The antibody Fv covers a surface made largely of loops on a dinitrogenase iron-molybdenum cofactor biosynthesis domain-containing protein from Sphingomonadaceae. Its heavy chain lies over two phenylalanines and a glycine-rich loop, while its light chain follows a stretch near the target's C-terminus. Every structure and every reported effect is computed, not measured.

Target sequence: MSHSALSRPEPSARTALLVTHSHEGTVLCPFFSKCDGLLIIDPDNGSREFRAREDDTPDAMCDLILKTGVHRLVLGFIGGPAAQKLRAAGIDIRLGSGALAVDELVIGFDDLPAAWAHPDGACADQ

Starting design: VH: QVQLVQSGAEVRKPGASVKVSCKASGDTSDDFILSWVRQAPGQGLEWMGSIALLYDEAAYAQKFQGRVTITADESTSTAYMELSSLRSEDTAIYYCARLEIFSQVLISWGKGTLVTVSS VL: DIQMTQSPSTLSASIGDRVTITCRASEGIKSFLAWYQQKPGKAPKLLIYKASTLFSGAPSRFSGSGSGTDFTLTISSLQPDDFATYYCQQANSRELTFGGGTKLEIK

A model of the two together, with the target as the first chain:
């Protein structure tokens, strides 16, 4: 890479979504604790990857998300402890709806509501 | 249609705790979320937190973190809000309301529970 | 927190008037804005969500507009039943915040 020493890293557009598989296809799962796993979409090159849920504990799901290296996550609702763990890792969590296709959620990510008003808060929780 | 029935008025002294209930009846869904919003006399509305009723997962407003505990009993479709270390400023009507997950708005409201904190 | 500022705090108007109430967000909230009506002694009632979508059962004389930071609620022809306090609410984040309210008084 001829200019890597002078370039700042660009934020990855890779986006993880909590999903379930149904007869209608892969759809957003709104709830953290009940998904089938993660769908990871890179809108820049169109790649898609599914990582199945291995364990039904919240910590295992957070670890799965963290292993993906994404900075963008879409779900419908998340409880405080899991949200704080993922927020501390620099993950931008947005609220979606199962009424929207997963590709629509990824393309429109910046237009989705945030999971919290203060991602960093008054007290840094990094 | 969903009806939200709240517990009756409460009177407490400063330093005590109060626990208010909200029972959902009617057509509830897997994505049923209840929010707690309070309104002090002559004041506006303050969101305190929300809970996904079926999954007993709660989220809290930063202002109330550490003082409020929101829980649910799935078997009775009932949510609870407990506020601790009460102060006179906590005198308010406490509402529960259904949060619509897609729009993040409060589409059905209980009648409210008056909590009075006085010496 | 996203601060919501409503104006005016109190508004007096006559039956039949066109009434507007404004709401300003401290940062961009796109179109994630709702309006509620609250009558004395009652819980709030949702009128409008997503800035301009009329909630089921709300009277058609209510309309909303705006995006970004500036929003309005309009009552096209004020009716006696519209005497109430109106609140805006941002829904751009989970930490919901409300405006201070506008009390609408009928002359």
């Amino acid at each position: 890479m001829s200019h890597s020493a002078l370039s700042r890293p660009e934020p990855s557009a890779r986006t993880a979504l909590l999903v379930t598989h149904s007869h209608e296809g892969t759809v957003l799962c709104p709830f953290f604790s009940k998904c089938d796993g993660l769908l990871i979409i890179d809108p820049d090159n169109g790649s898609r990857e599914f990582r199945a849920r291995e364990d039904d504990t919240p910590d295992a799901m957070c670890d799965l998300i963290l292993k993906t290296g994404v900075h963008r996550l879409v779900l419908g609702f998340i409880g405080g402890p899991a949200a704080q763990k993922l927020r501390a890792a620099g993950i931008d969590i947005r609220l979606g709806s199962g009424a929207l296709a997963v590709d629509e959620l990824v393309i429109g990510f910046d237009d989705l509501p945030a999971a919290w008003a203060h991602p960093d808060g008054a007290c840094a929780d990094q | 249609q969903v009806q939200l029935v709240q517990s009756g008025a409460e009177v407490r002294k400063p330093g005590a705790s109060v626990k208010v209930s909200c029972k959902a009846s009617g057509d509830t869904s897997d994505d049923f979320i209840l929010s707690w919003v309070r309104q002090a006399p002559g004041q506006g509305l303050e969101w305190m937190g929300s809970i996904a009723l079926l999954y007993d997962e709660a989220a809290y407003a930063q202002k109330f973190q550490g003082r409020v505990t929101i829980t649910a009993d799935e078997s009775t479709s009932t949510a609870y809000m407990e506020l601790s270390s009460l102060r006179s400023e906590d005198t308010a009507i406490y509402y529960c309301a259904r949060l619509e997950i897609f729009s993040q708005v409060l589409i059905s409201w209980g009648k409210g529970t008056l909590v009075t904190v006085s010496s | 927190d996203i601060q919501m500022t409503q104006s005016p705090s109190t508004l007096s108007a006559s039956i039949g008037d066109r009434v507007t109430i404004t709401c300003r967000a401290s940062e961009g909230i796109k179109s994630f804005l709702a309006w509620y009506q609250q009558k004395p002694g009652k819980a709030p009632k949702l009128l409008i969500y997503k800035a301009s979508t009329l909630f089921s059962g709300a009277p058609s004389r209510f309309s909303g507009s705006g995006s970004g930071t500036d929003f309005t609620l309009t009552i096209s022809s004020l009716q006696p039943d519209d005497f109430a306090t109106y609140y805006c609410q941002q829904a751009n984040s989970r930490e919901l915040t409300f405006g201070g309210g506008t009390k609408l008084e009928i002359k």

Residues are numbered sequentially along each chain, not by an antibody scheme.

## Mutant 1: Position 32 of both chains

Per the model, heavy-chain Phe32Trp with light-chain Phe32Ile probably impairs recognition severely. The heavy-chain phenylalanine only grazes target Phe31, whereas the light-chain ring rests on target Asp111 and Pro113. The mutant cannot be placed reliably, so its contacts offer no explanation.

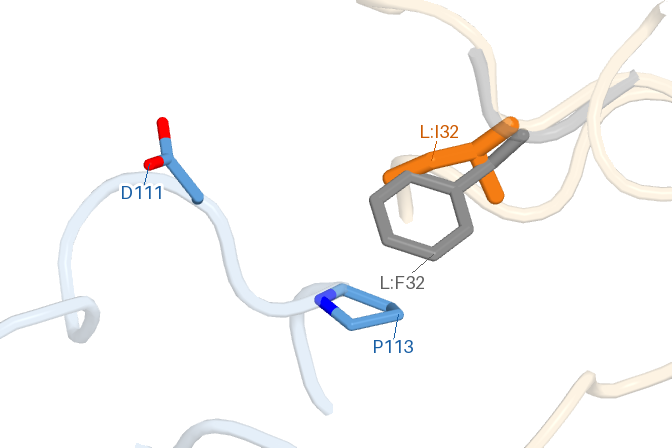
Light-chain Phe32Ile is overlaid on the earlier pose beside target Asp111 and Pro113, with the old side chain gray, the new orange and target residues blue. Each close-up shows one of several predicted models, with close polar atoms joined by dashes; the text follows the consensus of the predictions, so the two can differ.

## Mutant 2: Light-chain Lys30 and Phe32

If we introduce light-chain Lys30Asn and Phe32Val, we expect much looser binding. The original side chains both meet target Asp111, and no dependable pose emerges without them. Aromatic rings pack well against proline, so losing the ring on target Pro113 may be a cost shared with the preceding mutant.

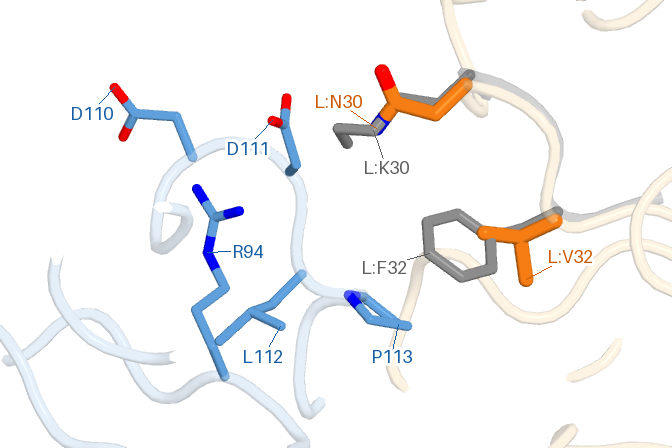
Light-chain Lys30Asn and Phe32Val are overlaid on the earlier pose near target Arg94, Asp111 and Pro113.

## Mutant 3: Light-chain Phe32 and Asn92

With light-chain Phe32Tyr and Asn92Arg in place, predicted binding is about the same as for the running best, which remains the starting design. Tyrosine keeps a ring on target Pro113 and hydrogen-bonds to the Asp111 backbone. Arginine retains the backbone bond to target Ala114 and adds one to the Leu112 backbone, but its proximity to target Arg94 may offset these gains.

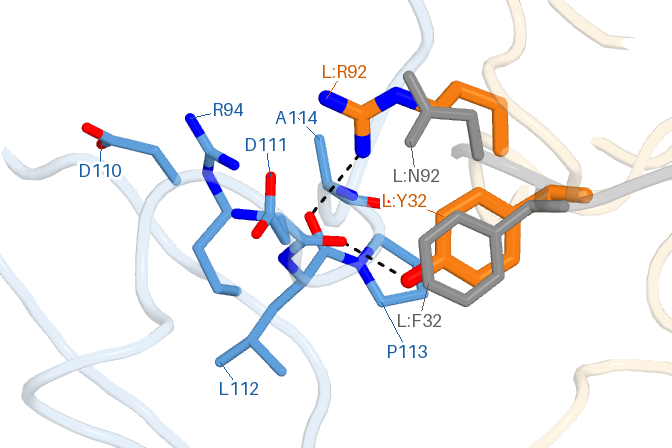
Light-chain Phe32Tyr and Asn92Arg appear with target Arg94 and Asp110 to Ala114.

## Mutant 4: Light-chain Arg94

Per the model, light-chain Arg94Gln probably enhances recognition. Like the arginine, this CDR-L3 glutamine hydrogen-bonds to the backbone of target Ile78 and lies against Ala115. It also reaches target Phe77 and Leu95, and its main-chain bond moves from Ala114 to Ala115. A shorter, neutral amide plausibly suits these hydrophobic surroundings better. This mutant becomes the running best.

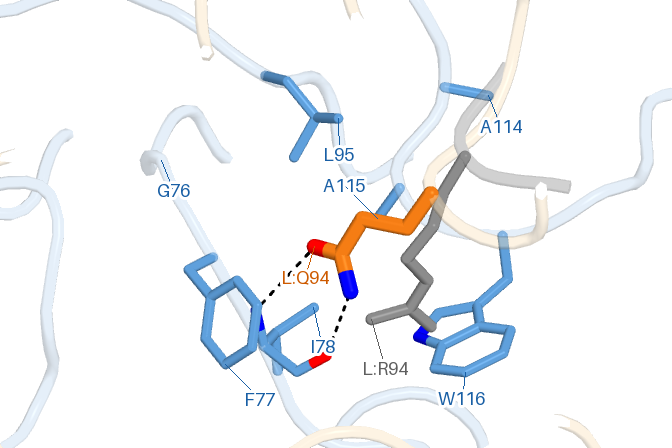
Light-chain Arg94Gln is shown among target Phe77, Ile78, Leu95 and Ala115.

## Mutant 5: Heavy-chain Ser50 and Gln104

Introducing heavy-chain Ser50Glu and Gln104Val gives far looser modelled binding. Glutamate puts a charge where serine meets target Phe77, while the shorter valine nearly loses glutamine's contact with target Leu95. Either change could be responsible.

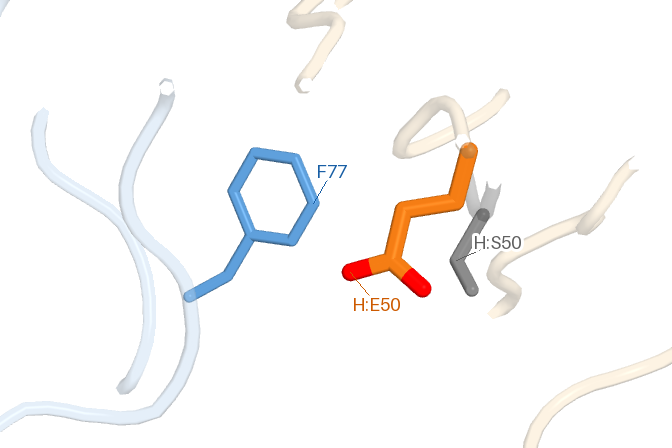
Heavy-chain Ser50Glu is drawn beside target Phe77.

## Mutant 6: Light-chain Lys30

With light-chain Lys30Tyr in place, computed binding is weaker than for the running best. The substitution removes a positive charge near target Arg94, and tyrosine finds no lasting partner. Relieving repulsion should help, so the contacts leave this result unexplained.

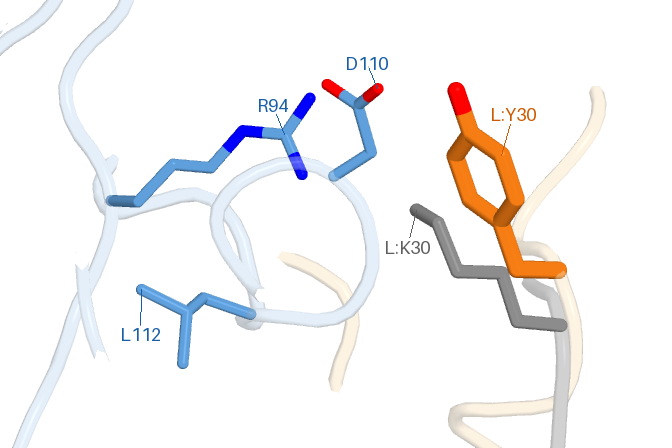
Light-chain Lys30Tyr appears with target Arg94, Asp110 and Leu112.

## Mutant 7: Heavy-chain Ile101

The model suggests that heavy-chain Ile101Phe probably leaves recognition intact. Both CDR-H3 side chains sit against target Pro30 and Gly76, so the larger hydrophobic group apparently fits without adding anything. Isoleucine is retained.

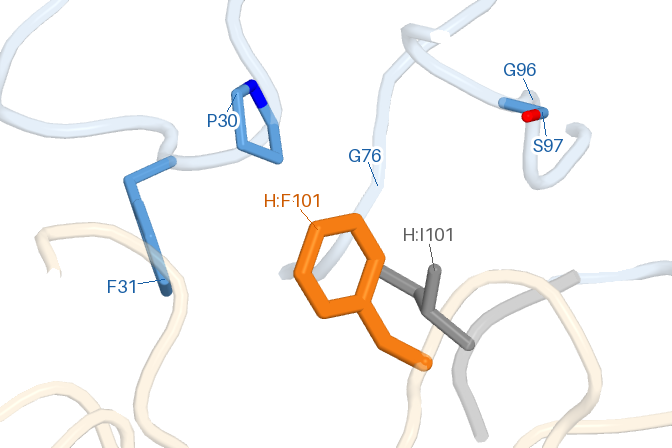
Heavy-chain Ile101Phe is shown near target Pro30 and Gly76.

## Mutant 8: Heavy-chain Ser50 and light-chain Glu95

If we introduce heavy-chain Ser50Arg and light-chain Glu95Asp, the prediction is much looser binding. The new residues add hydrogen bonds to the target backbone at Gly76 and Ala117, respectively. However, heavy-chain Ile33 and light-chain Gln94 both lose target Phe77, suggesting that the bulky arginine may disturb packing there.

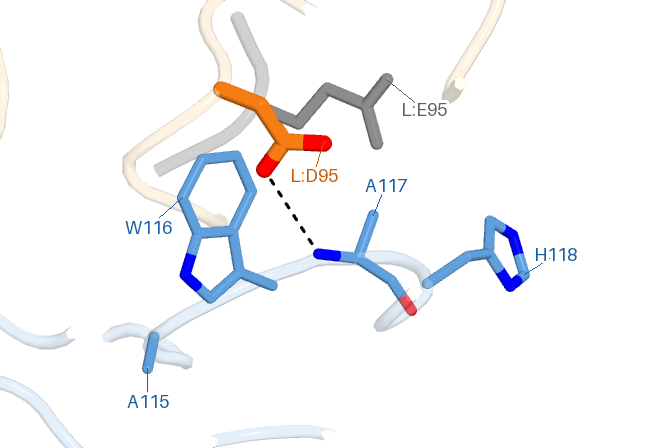
Light-chain Glu95Asp is drawn with target Ala115 to His118.

## Mutant 9: Heavy-chain Glu57

With heavy-chain Glu57Lys in place, predicted binding falls below that of the running best. Glutamate in CDR-H2 hydrogen-bonds to target Ser33 and leans on Phe77. Lysine, whose charged amine cannot accept a hydrogen bond, loses that link and merely brushes the ring, which may explain the decline.

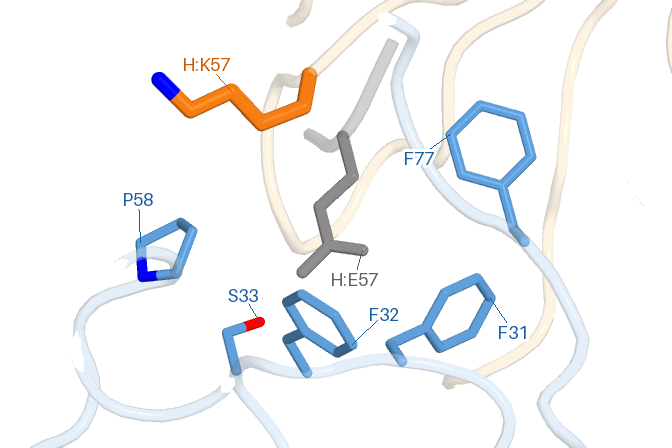
Heavy-chain Glu57Lys appears near target Ser33 and Phe77.

## Mutant 10: Heavy-chain Tyr55 and light-chain Lys30

Per the model, heavy-chain Tyr55Val with light-chain Lys30Ser probably impairs recognition. Tyrosine spans target Phe31 and Lys34, whereas valine reaches only Ser33. The light-chain serine, replacing a lysine near target Arg94, makes no consistent contact. Lost aromatic coverage may matter, but replacing that lysine alone was also unfavorable.

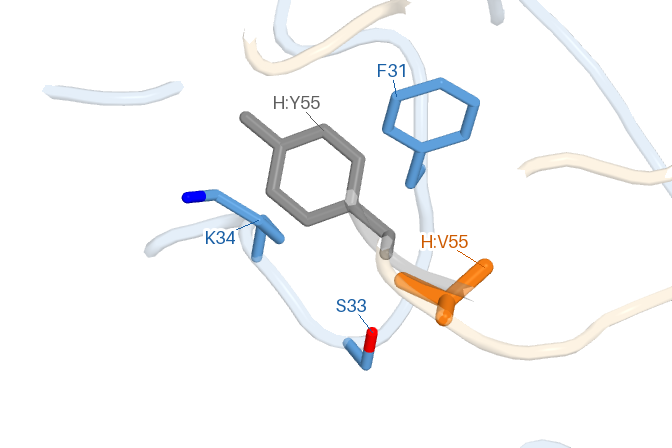
Heavy-chain Tyr55Val is shown with target Phe31, Ser33 and Lys34.

## Mutant 11: Heavy-chain Ile51 and light-chain Gln94

Introducing heavy-chain Ile51Pro and light-chain Gln94Gly is expected to loosen binding greatly, and no reliable pose results. Glycine removes the side chain that engages target Phe77, Ile78 and Leu95. Isoleucine hardly meets the target, but proline could distort the CDR-H2 backbone.

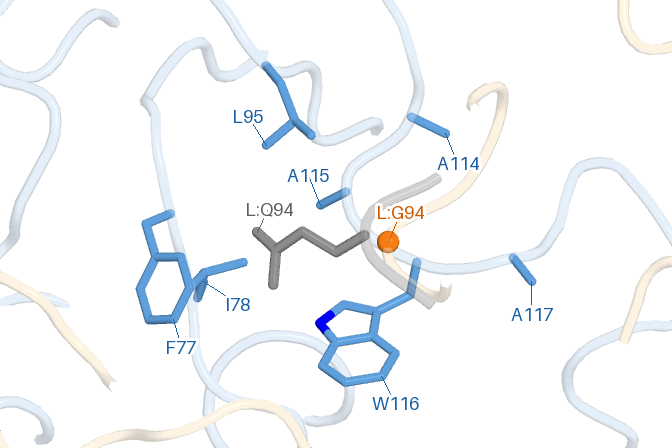
Light-chain Gln94Gly is overlaid on the earlier pose among target Phe77, Ile78, Leu95 and Ala115.

## Mutant 12: Heavy-chain Ser50 and light-chain Glu95

With heavy-chain Ser50Leu and light-chain Glu95Val in place, modelled binding is far weaker than for the running best. The two positions still touch target Phe77 and Trp116, respectively, but light-chain Gln94 loses target Leu95. Acidic, basic and hydrophobic replacements of the serine all accompany large losses, suggesting limited room, although none is tested alone.

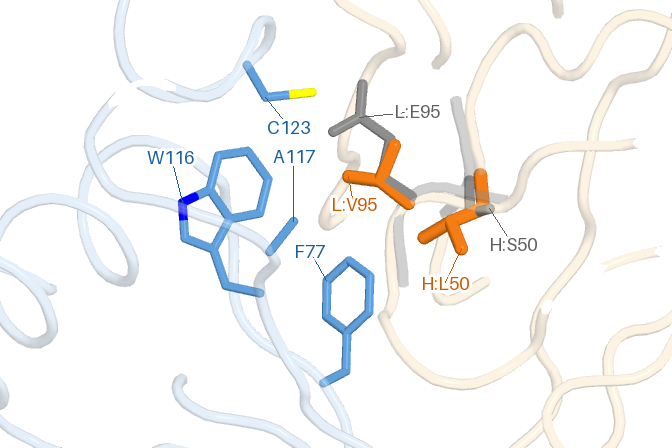
Heavy-chain Ser50Leu and light-chain Glu95Val appear with target Phe77, Trp116 and Ala117.

## Mutant 13: Light-chain Asn92 and Ser93

According to the model, light-chain Asn92Arg with Ser93Thr probably enhances recognition. In a shifted pose, arginine keeps the backbone bond to target Ala114 and forms a salt bridge with Asp125. Threonine, one methyl larger than serine, extends the contact with target Ala117 to Trp116. Neither contribution is isolated, and both substitutions enter the running best.

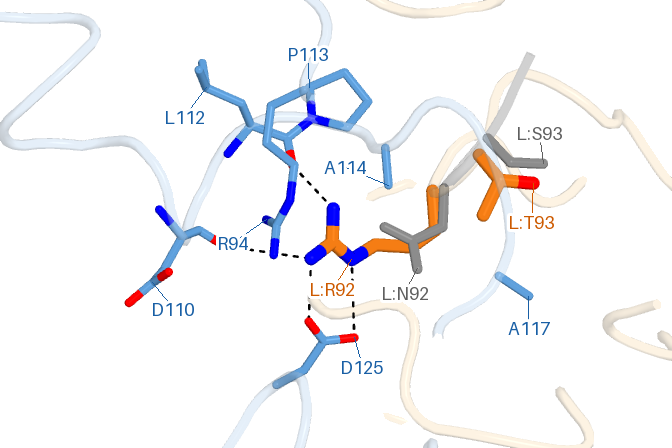
Light-chain Asn92Arg and Ser93Thr are drawn with target Ala114, Ala117 and Asp125.

## Mutant 14: Heavy-chain Ala59

If we introduce heavy-chain Ala59Gly, we expect far looser binding. Alanine presses against target Phe77, whereas glycine only skims it and nearby residues. The missing methyl and greater backbone flexibility may both contribute.

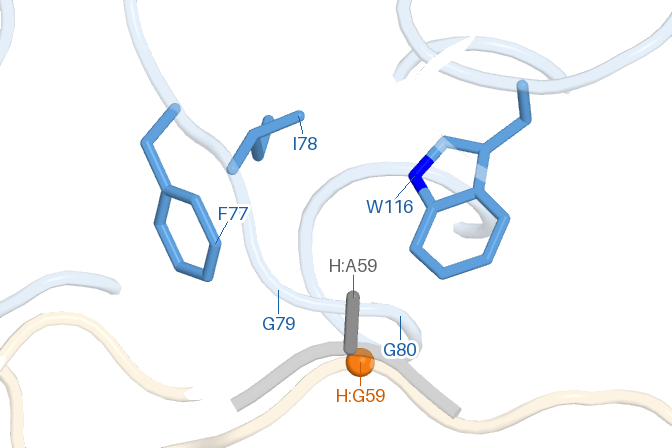
Heavy-chain Ala59Gly is shown near target Phe77 to Gly80 and Trp116.

## Mutant 15: Heavy-chain Leu54 and Phe102

With heavy-chain Leu54Ala and Phe102Leu in place, predicted binding is stronger than for the running best. Alanine meets target Phe31 where leucine had no stable contact. In CDR-H3, a ring that grazed target Ser97 and Pro113 gives way to a leucine seated on Gly96, Ser97 and Leu100. Heavy-chain Glu74 also gains a salt bridge to target Lys34. The smaller pair may allow a closer fit, and both are carried forward.

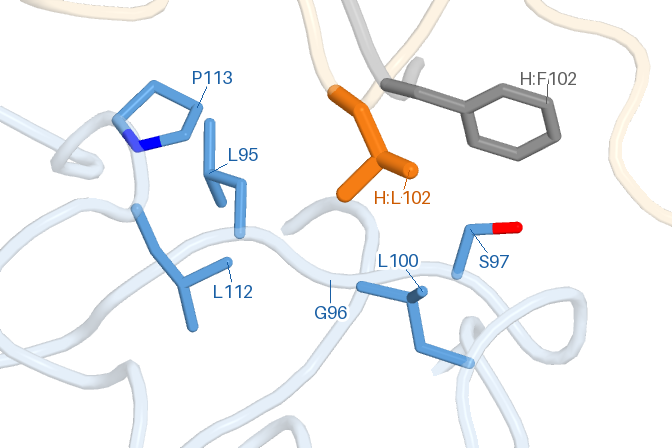
Heavy-chain Phe102Leu appears with target Gly96, Ser97 and Leu100.

## Mutant 16: Light-chain Ala91

Per the model, light-chain Ala91Tyr probably impairs recognition sharply. Neither side chain does more than graze target Pro113, yet heavy-chain Ile101 loses target Gly76, Leu95 and Gly96. The large ring may act indirectly by displacing CDR-H3.

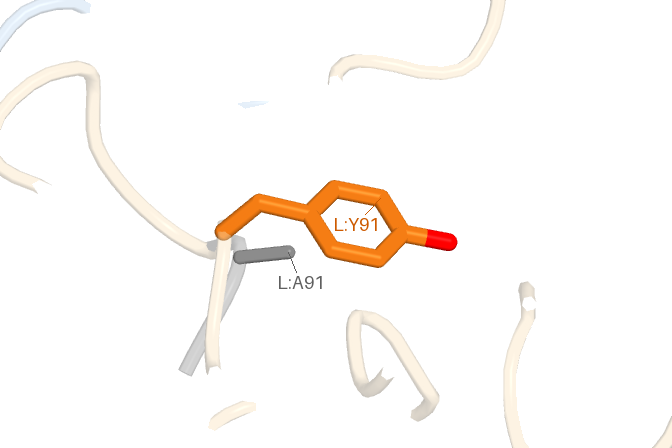
Light-chain Ala91Tyr is shown with no target residue near enough to draw.

## The resulting design

The overall best is mutant 15, predicted to bind far better than the starting design. It carries heavy-chain Leu54Ala and Phe102Leu with light-chain Asn92Arg, Ser93Thr and Arg94Gln.

Final design: VH: QVQLVQSGAEVRKPGASVKVSCKASGDTSDDFILSWVRQAPGQGLEWMGSIALAYDEAAYAQKFQGRVTITADESTSTAYMELSSLRSEDTAIYYCARLEILSQVLISWGKGTLVTVSS VL: DIQMTQSPSTLSASIGDRVTITCRASEGIKSFLAWYQQKPGKAPKLLIYKASTLFSGAPSRFSGSGSGTDFTLTISSLQPDDFATYYCQQARTQELTFGGGTKLEIK

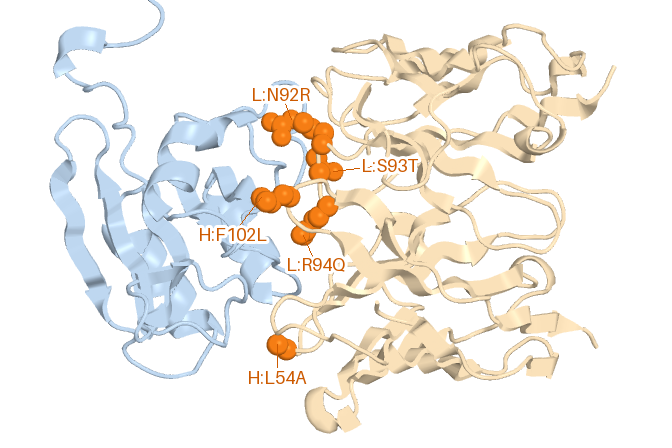
The final complex shows the target in pale blue and the binder in pale orange, with substituted side chains as orange spheres.

The predictions favor close packing over target Phe31 and Phe77, supplied by heavy-chain Ile33, aromatic Tyr55 and small residues at 50, 52, 54 and 59. They prefer glutamate to lysine at heavy-chain 57. Hydrophobic residues at heavy-chain 101 and 102, with Gln104, cover the target from Leu95 to Leu100.

On the light chain, the model favors an aromatic residue at 32 against target Pro113, the Arg92 and Thr93 pair along the target's C-terminal stretch, and a neutral Gln94 that hydrogen-bonds to the target backbone amid hydrophobic neighbors. Single substitutions argue against glycine at heavy-chain 59 and tyrosine at light-chain 30 or 91. Paired substitutions caution, less directly, against enlarging heavy-chain Ser50 or removing the rings at heavy-chain 55 and light-chain 32.